The target is an HTH LytTR-type domain-containing protein from Paenibacillus sp. Leaf72.

Target sequence: MELMALVRHPEKPGELLNINIKDCWFIETVNRVITYHHADGKKYEAAQSFKDFEGSSHLREMKMMRMDNSNFVRIPAIKHYDQKSRTVFFENNVTEFSKMAYIARKNHTLLQNLMKSQHDHN

Starting minibinder sequence: SEEEERQESLEIIEENIKVYFKYFKYLIKKGRPKKEIFMIFNLLMGLVLVFRLFNEGELNPEVKKILEEAIKEAKKIFGDDPEFKKIVKHFE

Structure prediction before any mutation:
């Protein structure tokens, strides 16, 4: 498991996501906020306070956000799709440590249609 | 000054480490799912790595104590799990 940083979503207020620290060009503090400069060219501000954790249910449910720059996951590699969380897995016997990718809401219907043709079972 | 900025950054990173460590222990105390505890452990270790980057590869005594305590507590939960061992390997 690579080391991750929990950061605020730059476009969705109140939403948190994980980024891989090794993908950051550099890290600095700006106005007392740890700021990650990611290889994708974006700046991500750390989730830094207990208020961030307790005011949000994200950590309790621990929904992983998309971690790469691709808008799409390679469909043939998907073994399982959890519709409620819009999360795909790449192995049949999913555990709490399985690799996963989050699917953007706009792609939900497309993914479901593609998974139907592959005889997916939820 | 540049040194003052670096020391402020280290202070901020250490404060974050303390917050994440407190939350890590809280999740354990509340018996939250292992998945949640493991993710917080990973995030905490990520902050310790960031501290080390700012501090010329070193940890101060307070951060080192937190690192050791967090690994000890996580070992009780995850044991010989390969993904846990991979995280700990960053600090060996």

All structures and changes in binding described here are predictions, not measurements.

Trial 1 makes the mutation M39I in the binder's second helix, where methionine has no lasting contact with the target. Its predicted effect is to improve binding, and the variant becomes the current lead. The binder repositions, with I39 against target M64. A stiffer, branched side chain probably settles on this nonpolar surface more readily than flexible methionine.

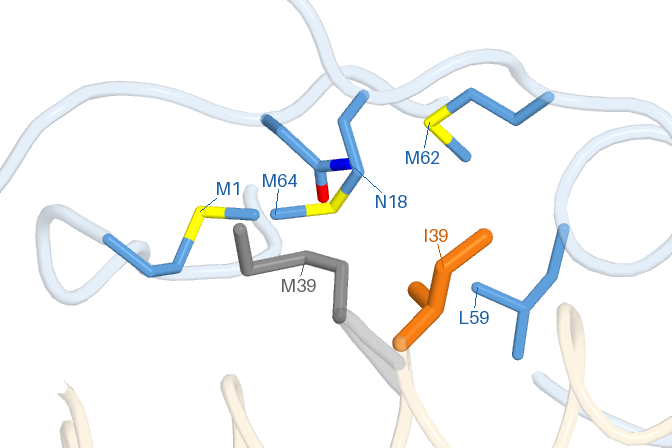
M39I, with the old side chain in gray, the new one in orange, and target M1, N18, L59, M62 and M64 in blue. Throughout, dashed lines are the polar contacts of just the one model drawn; the text goes by what most predictions agree on, which may be fewer bonds.

Trial 2 introduces K86I in the fourth helix, where lysine grazes target M1. The variant is expected to be less able to bind than the current lead and is dropped. I86 does rest on M1, but the binder moves: its N-terminal end reaches target N69, while its V19, Y20 and Y23 lose contacts with target F53 or L59. The local gain apparently costs more valuable packing elsewhere.

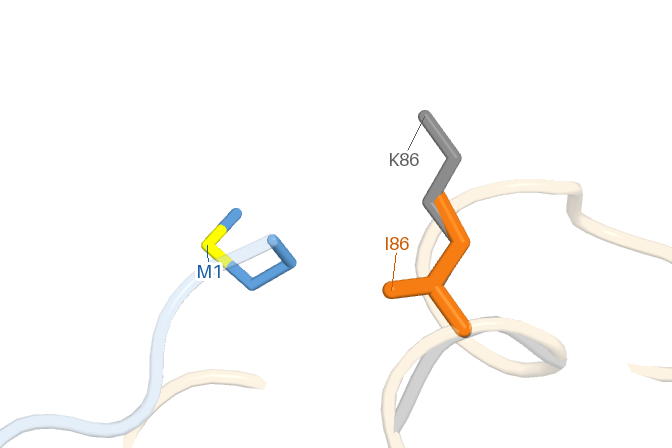
K86I beside target M1.

Trial 3 evaluates Y20W in the first helix, where tyrosine hydrogen-bonds to the backbone of target A47 and lies against target F53. The result is a far looser binder in the prediction, and Y20 stays. No reliable bound arrangement emerges. Tryptophan is larger and lacks the hydroxyl, so it may spoil both the fit and the hydrogen bond.

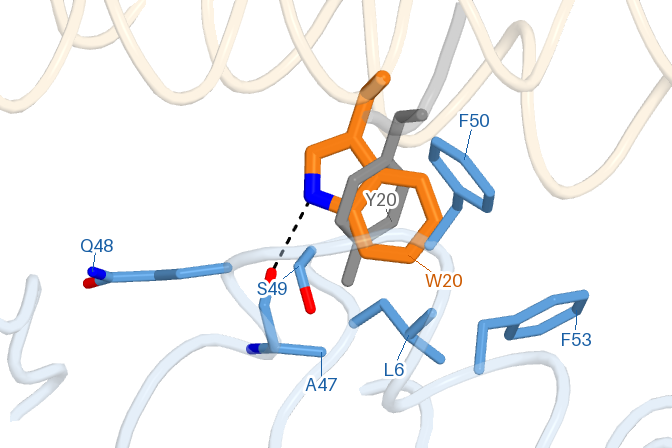
Y20W near target L6, A47, F50 and F53.

Trial 4 pairs E11D, at a position with no regular target partner, with I39T, which replaces the isoleucine lying against target M64. Together they weaken predicted binding and are discarded. D11 remains unengaged, T39 only brushes target G55, and binder Y23 leaves target L59 as the binder shifts. A smaller, polar residue at 39 is the likelier cause, though neither mutation is tested alone.

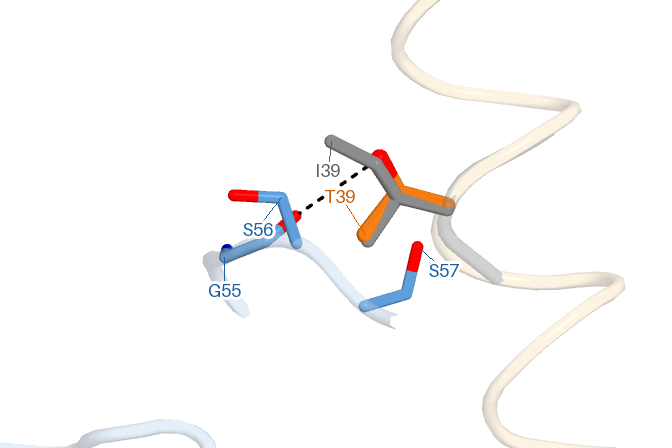
I39T near target G55, S56 and S57.

Trial 5 combines K22E and H90F. The lysine has no persistent target contact, while the histidine, in the fourth helix, rests on target L3. The pair's computed effect is to improve binding, and both join the current lead. F90 covers target M1 as well as L3, E22 finds no steady partner, and binder V19 loses target F50. A nonpolar ring between two greasy side chains plausibly explains the gain, but a contribution from E22 cannot be excluded.

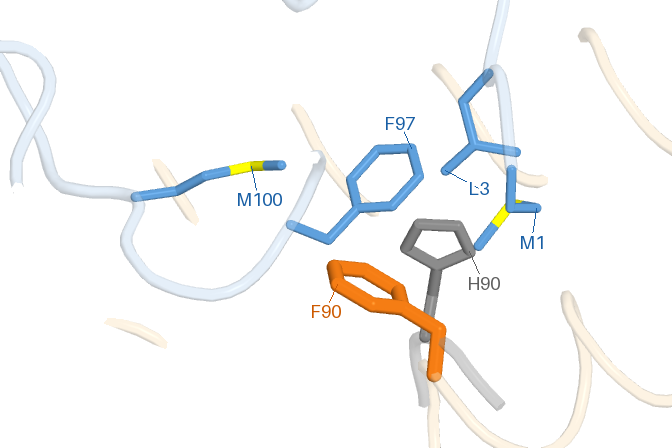
H90F with target M1, L3, F97 and M100.

Trial 6 makes L27H at a first-helix position that does not consistently reach the target. The mutation is predicted to leave the binder less able to bind and is not kept. Histidine does not engage the target either, yet the binder moves and its I39 loses a contact with target M62. The effect seems indirect, perhaps arising from the binder's own helix packing.

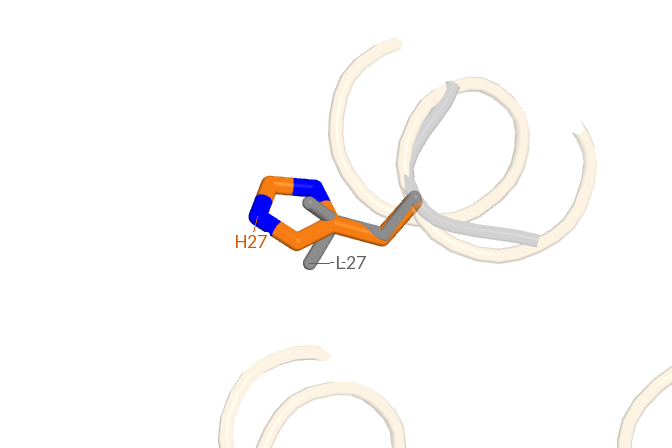
L27H, with no target residue near enough to show.

Trial 7 examines I87V in the fourth helix, where isoleucine touches target M1 and L3. The variant is modelled as a looser binder than the current lead, so I87 remains. Valine hardly reaches L3 and gives up M1, although binder V19 regains target F50. Being one carbon shorter probably leaves it unable to span these two N-terminal target residues.

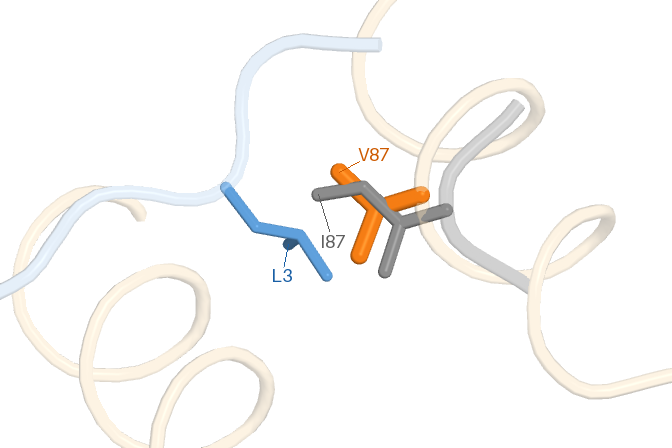
I87V beside target L3.

Trial 8 turns to K35V in the second helix, where lysine has no stable target partner. The mutation weakens computed binding and is set aside. V35 skims target K63, and binder E36 forms a salt bridge with that lysine, but in the altered position binder Y23 loses target L59. The new charge pair may be a poor exchange for nonpolar packing.

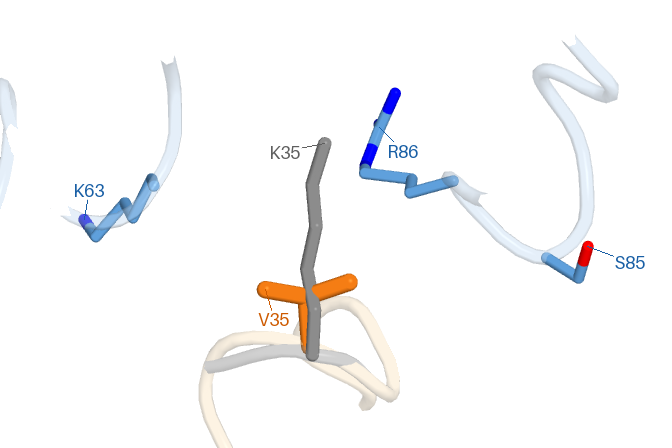
K35V near target K63, S85 and R86.

Trial 9 joins R6N with F54L. The arginine makes no sustained target contact, whereas the phenylalanine, in the second helix, lies across target I27 and E28. The predicted effect is to reduce binding, and neither is retained. The binder shifts, leaving N6 in faint contact with target K106 and L54 with target I27. Loss of the broad aromatic face is the likelier cause, although the two effects are not separated.

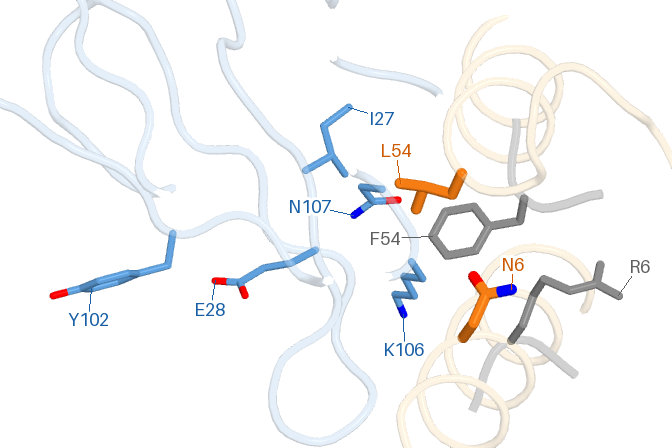
F54L and R6N with target I27, E28, Y102, K106 and N107.

Trial 10 makes N16T in the first helix, where asparagine sits against target I34 and Q48. This variant is expected to be better able to bind and becomes the current lead. Threonine keeps the same neighbors as the binder adjusts its position, so the contacts do not clearly explain the gain. Its methyl and hydroxyl groups may suit a site that is partly nonpolar and partly polar.

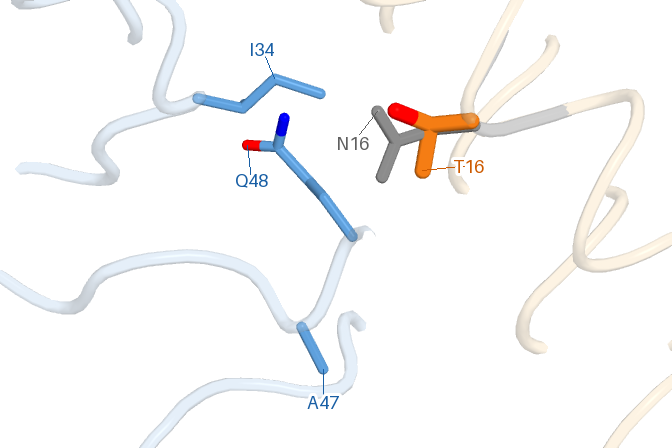
N16T with target I34, A47 and Q48.

Trial 11 assesses L49V in the second helix, where leucine meets target L3. The resulting binder is predicted to be looser than the current lead, and leucine stays. Valine still touches L3, and binder I39 even recovers target M64. No lost contact accounts for the decline, though valine's shorter reach and lower helix preference could contribute.

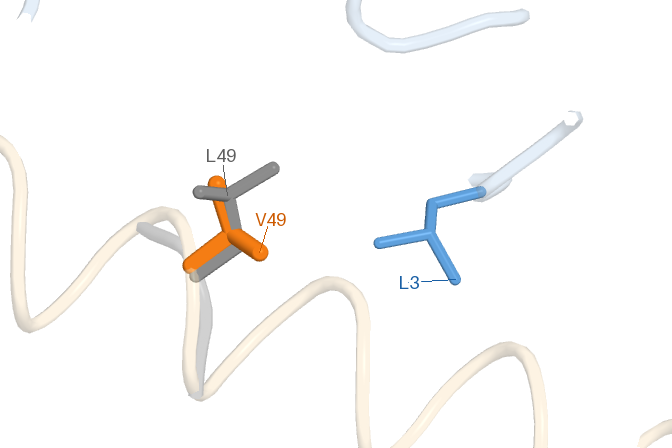
L49V beside target L3.

Trial 12 couples L43A with K86E. The second-helix leucine lies along target M4, A5 and L6, and the lysine now rests on target M1. The two mutations strengthen modelled binding and enter the current lead. A43 scarcely touches the target, while E86 adds a hydrogen bond to the M1 backbone. As the binder resettles, its Y20 gains a hydrogen bond to the backbone of target L6, and its N42 trades packing against target L3 for M4. Less bulk at 43 may allow closer seating, but either mutation could be responsible.

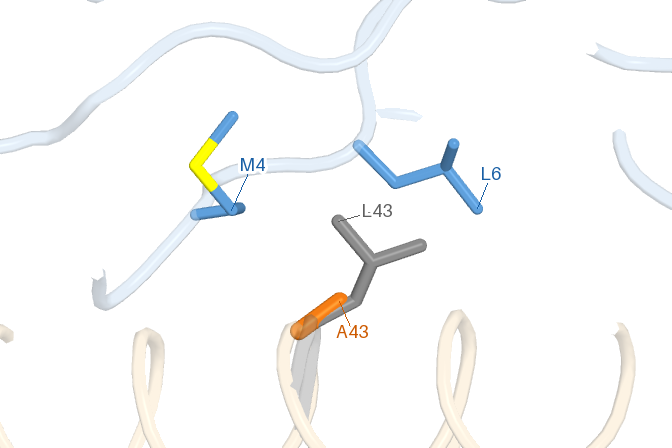
L43A with target M4 and L6.

Trial 13 brings together S9T and I39F. The first-helix serine hydrogen-bonds to target T29, and the isoleucine contacts target M62. Their computed effect is to reduce binding sharply, and both are rejected. T9 preserves the hydrogen bond, while F39 reaches target L6, N18 and M62 and the binder is displaced. The added contacts do not explain the loss. The ring may be too bulky for good seating, though threonine could share the blame.

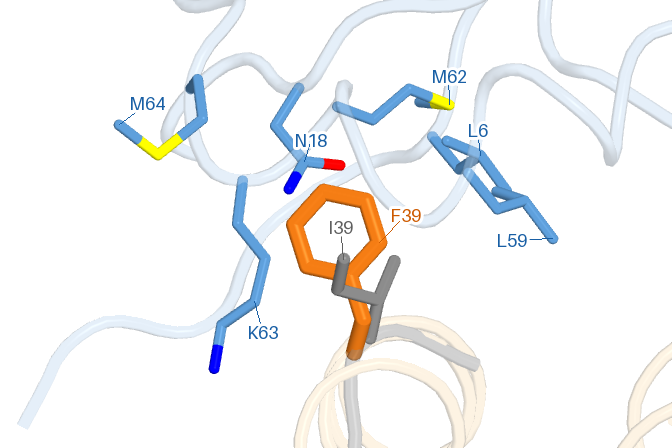
I39F among target L6, N18, M62 and M64.

Trial 14 makes E36V in the second helix, where glutamate leans on target L59. The binder is predicted to be about as able to bind as before, and the current lead keeps E36. Valine touches the same leucine, and binder R32 is no longer close to the like-charged target R60. The contact at 36 seems to need only side-chain carbons, which either residue supplies.

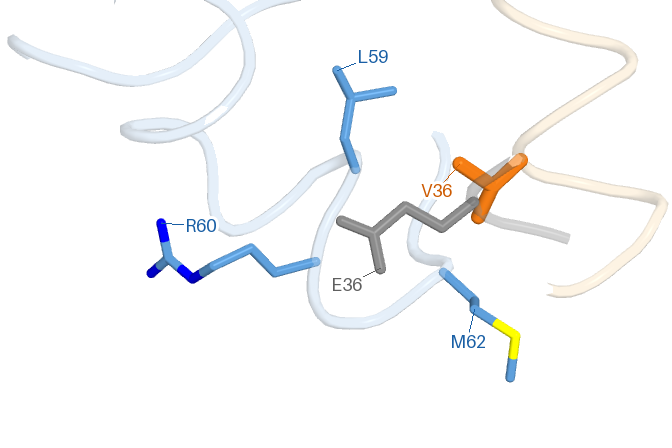
E36V with target L59, R60 and M62.

Trial 15 tests S9L, replacing the serine that touches and hydrogen-bonds to target T29. The variant is computed to be a looser binder and is not adopted. Leucine spreads over target I27, E28 and T29 without the hydrogen bond, and new contacts appear elsewhere, including a salt bridge from binder E5 to target K106. A small polar partner for T29 appears to be worth more than these additions.

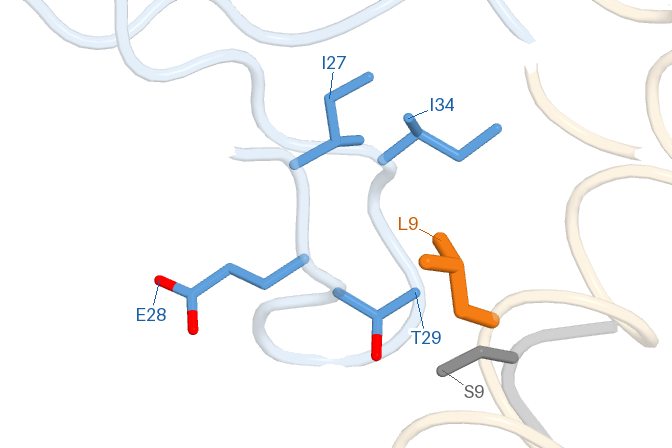
S9L with target I27, E28, T29 and I34.

Trial 16 combines Y23M and N42F. The tyrosine contacts target F50, F53, E54 and L59 and hydrogen-bonds to E54, while the asparagine hydrogen-bonds to the backbone of target E2 and M4. The pair greatly weakens predicted binding and is discarded. In the shifted complex, M23 keeps only F50 and F53, and F42 merely grazes E2 and M4. Neither side chain replaces the lost hydrogen bonds, a likely cause whose weight at each position is unknown.

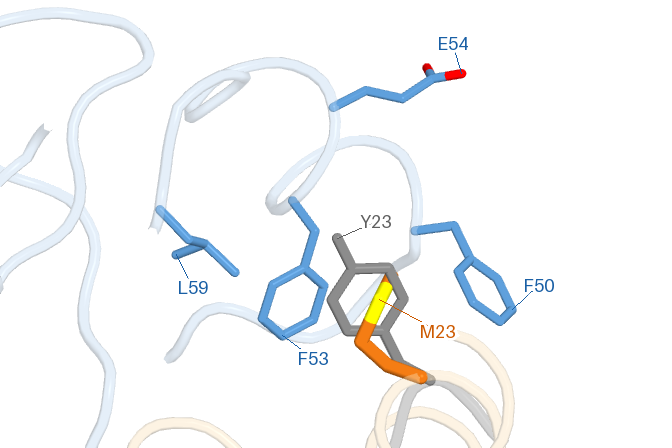
Y23M with target F50, F53, E54 and L59.

Trial 17 introduces M45Y in the second helix, where methionine lightly touches target L3. Its expected effect is to reduce binding, so M45 remains. Tyrosine finds no lasting partner, and the binder moves, breaking hydrogen bonds from its N42 and E86 to the backbone of target M4 and M1, respectively. The rigid ring may disturb the surface that receives the target's N-terminus.

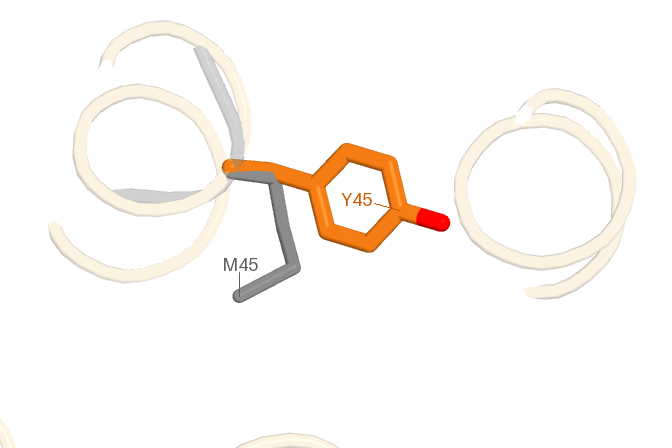
M45Y, with no target residue close enough to appear.

Trial 18 pairs E56Y with E86D. Binder E56, in a loop, forms a salt bridge with target K106, and binder E86 hydrogen-bonds to the backbone of target M1. The variant is modelled as about equally able to bind, and the current lead is unchanged. Y56 just brushes target S98, D86 touches M1 without the hydrogen bond, and binder I40 gains target F53. Either the two polar links matter little or other changes offset their loss.

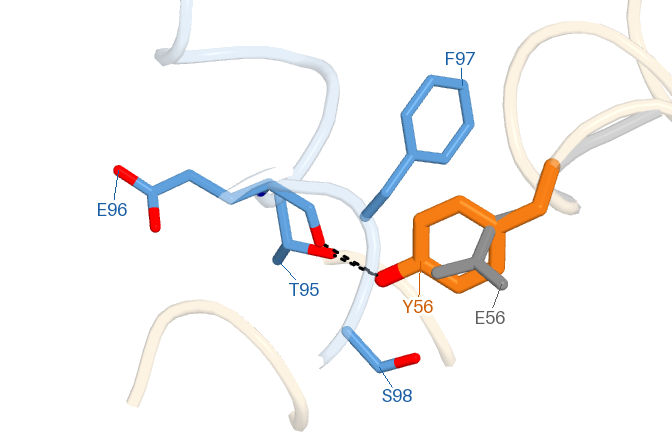
E56Y near target T95, E96, F97 and S98.

Trial 19 evaluates R32W with V50Y. The loop arginine sits near the like-charged target R60, and the second-helix valine rests on target I27. The result is predicted to be a much looser binder and is dropped. W32 has no steady partner, while Y50 contacts target I27 and I34 and hydrogen-bonds to target T29. The binder shifts, its S9 loses the bond to T29, and its I13 and F54 lose I34 and I27. Tyrosine seems to displace its neighbors, though R32W may also contribute.

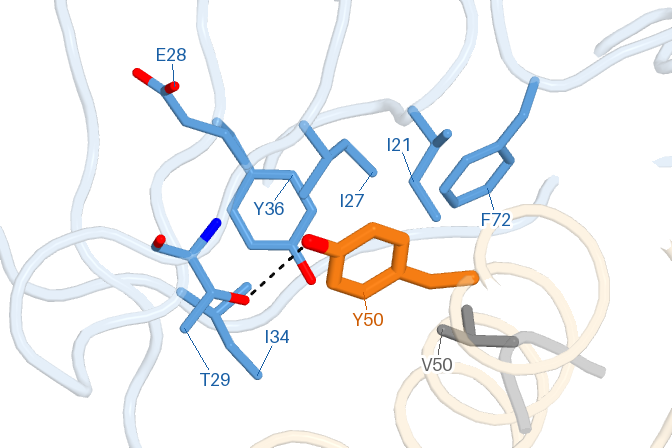
V50Y among target I21, I27, T29, I34 and Y36.

The best design is the lead from trial 12, carrying N16T, K22E, M39I, L43A, K86E and H90F. It is predicted to bind far better than the starting design, and its interface is modelled with confidence.

Final sequence: SEEEERQESLEIIEETIKVYFEYFKYLIKKGRPKKEIFIIFNALMGLVLVFRLFNEGELNPEVKKILEEAIKEAKKIFGDDPEFKEIVKFFE

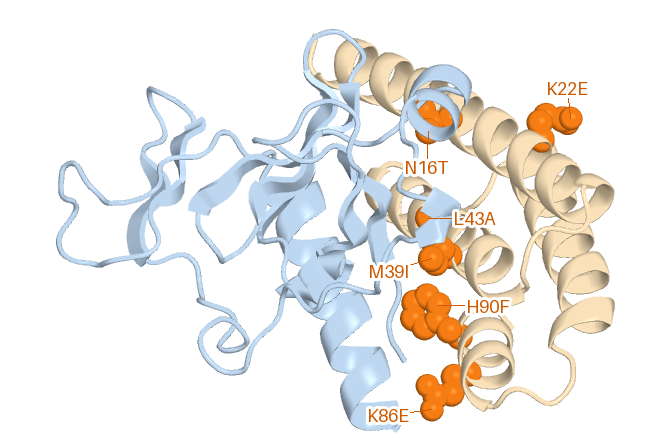
The final complex, with the target in pale blue, the binder in pale orange and the mutated side chains as orange spheres.

The predictions favor a binder that holds the target's N-terminus by both backbone and side chains. Binder N42 supplies backbone hydrogen bonds, joined by a possibly dispensable one from E86, while the large nonpolar L49, I87, F90 and F91 surround target L3. Shortening 49 or 87 to valine is disfavored.

Along target A47 to L59, the favored binder residues are tyrosines at 20 and 23, each offering both a ring and a hydroxyl. Around target I27, T29 and I34, they are a small hydrogen-bonding residue at 9, threonine at 16, compact valine at 50 and probably an aromatic ring at 54. Binder position 39 fares best with a medium-sized branched hydrophobe, and alanine serves at 43, at least alongside E86.

The predictions argue against enlarging binder positions 20 and 45, and probably 39 and 50, and against histidine at 27, even though it lies outside the interface. New contacts tend not to pay when they displace established hydrogen bonds or pull binder Y23 away from target L59.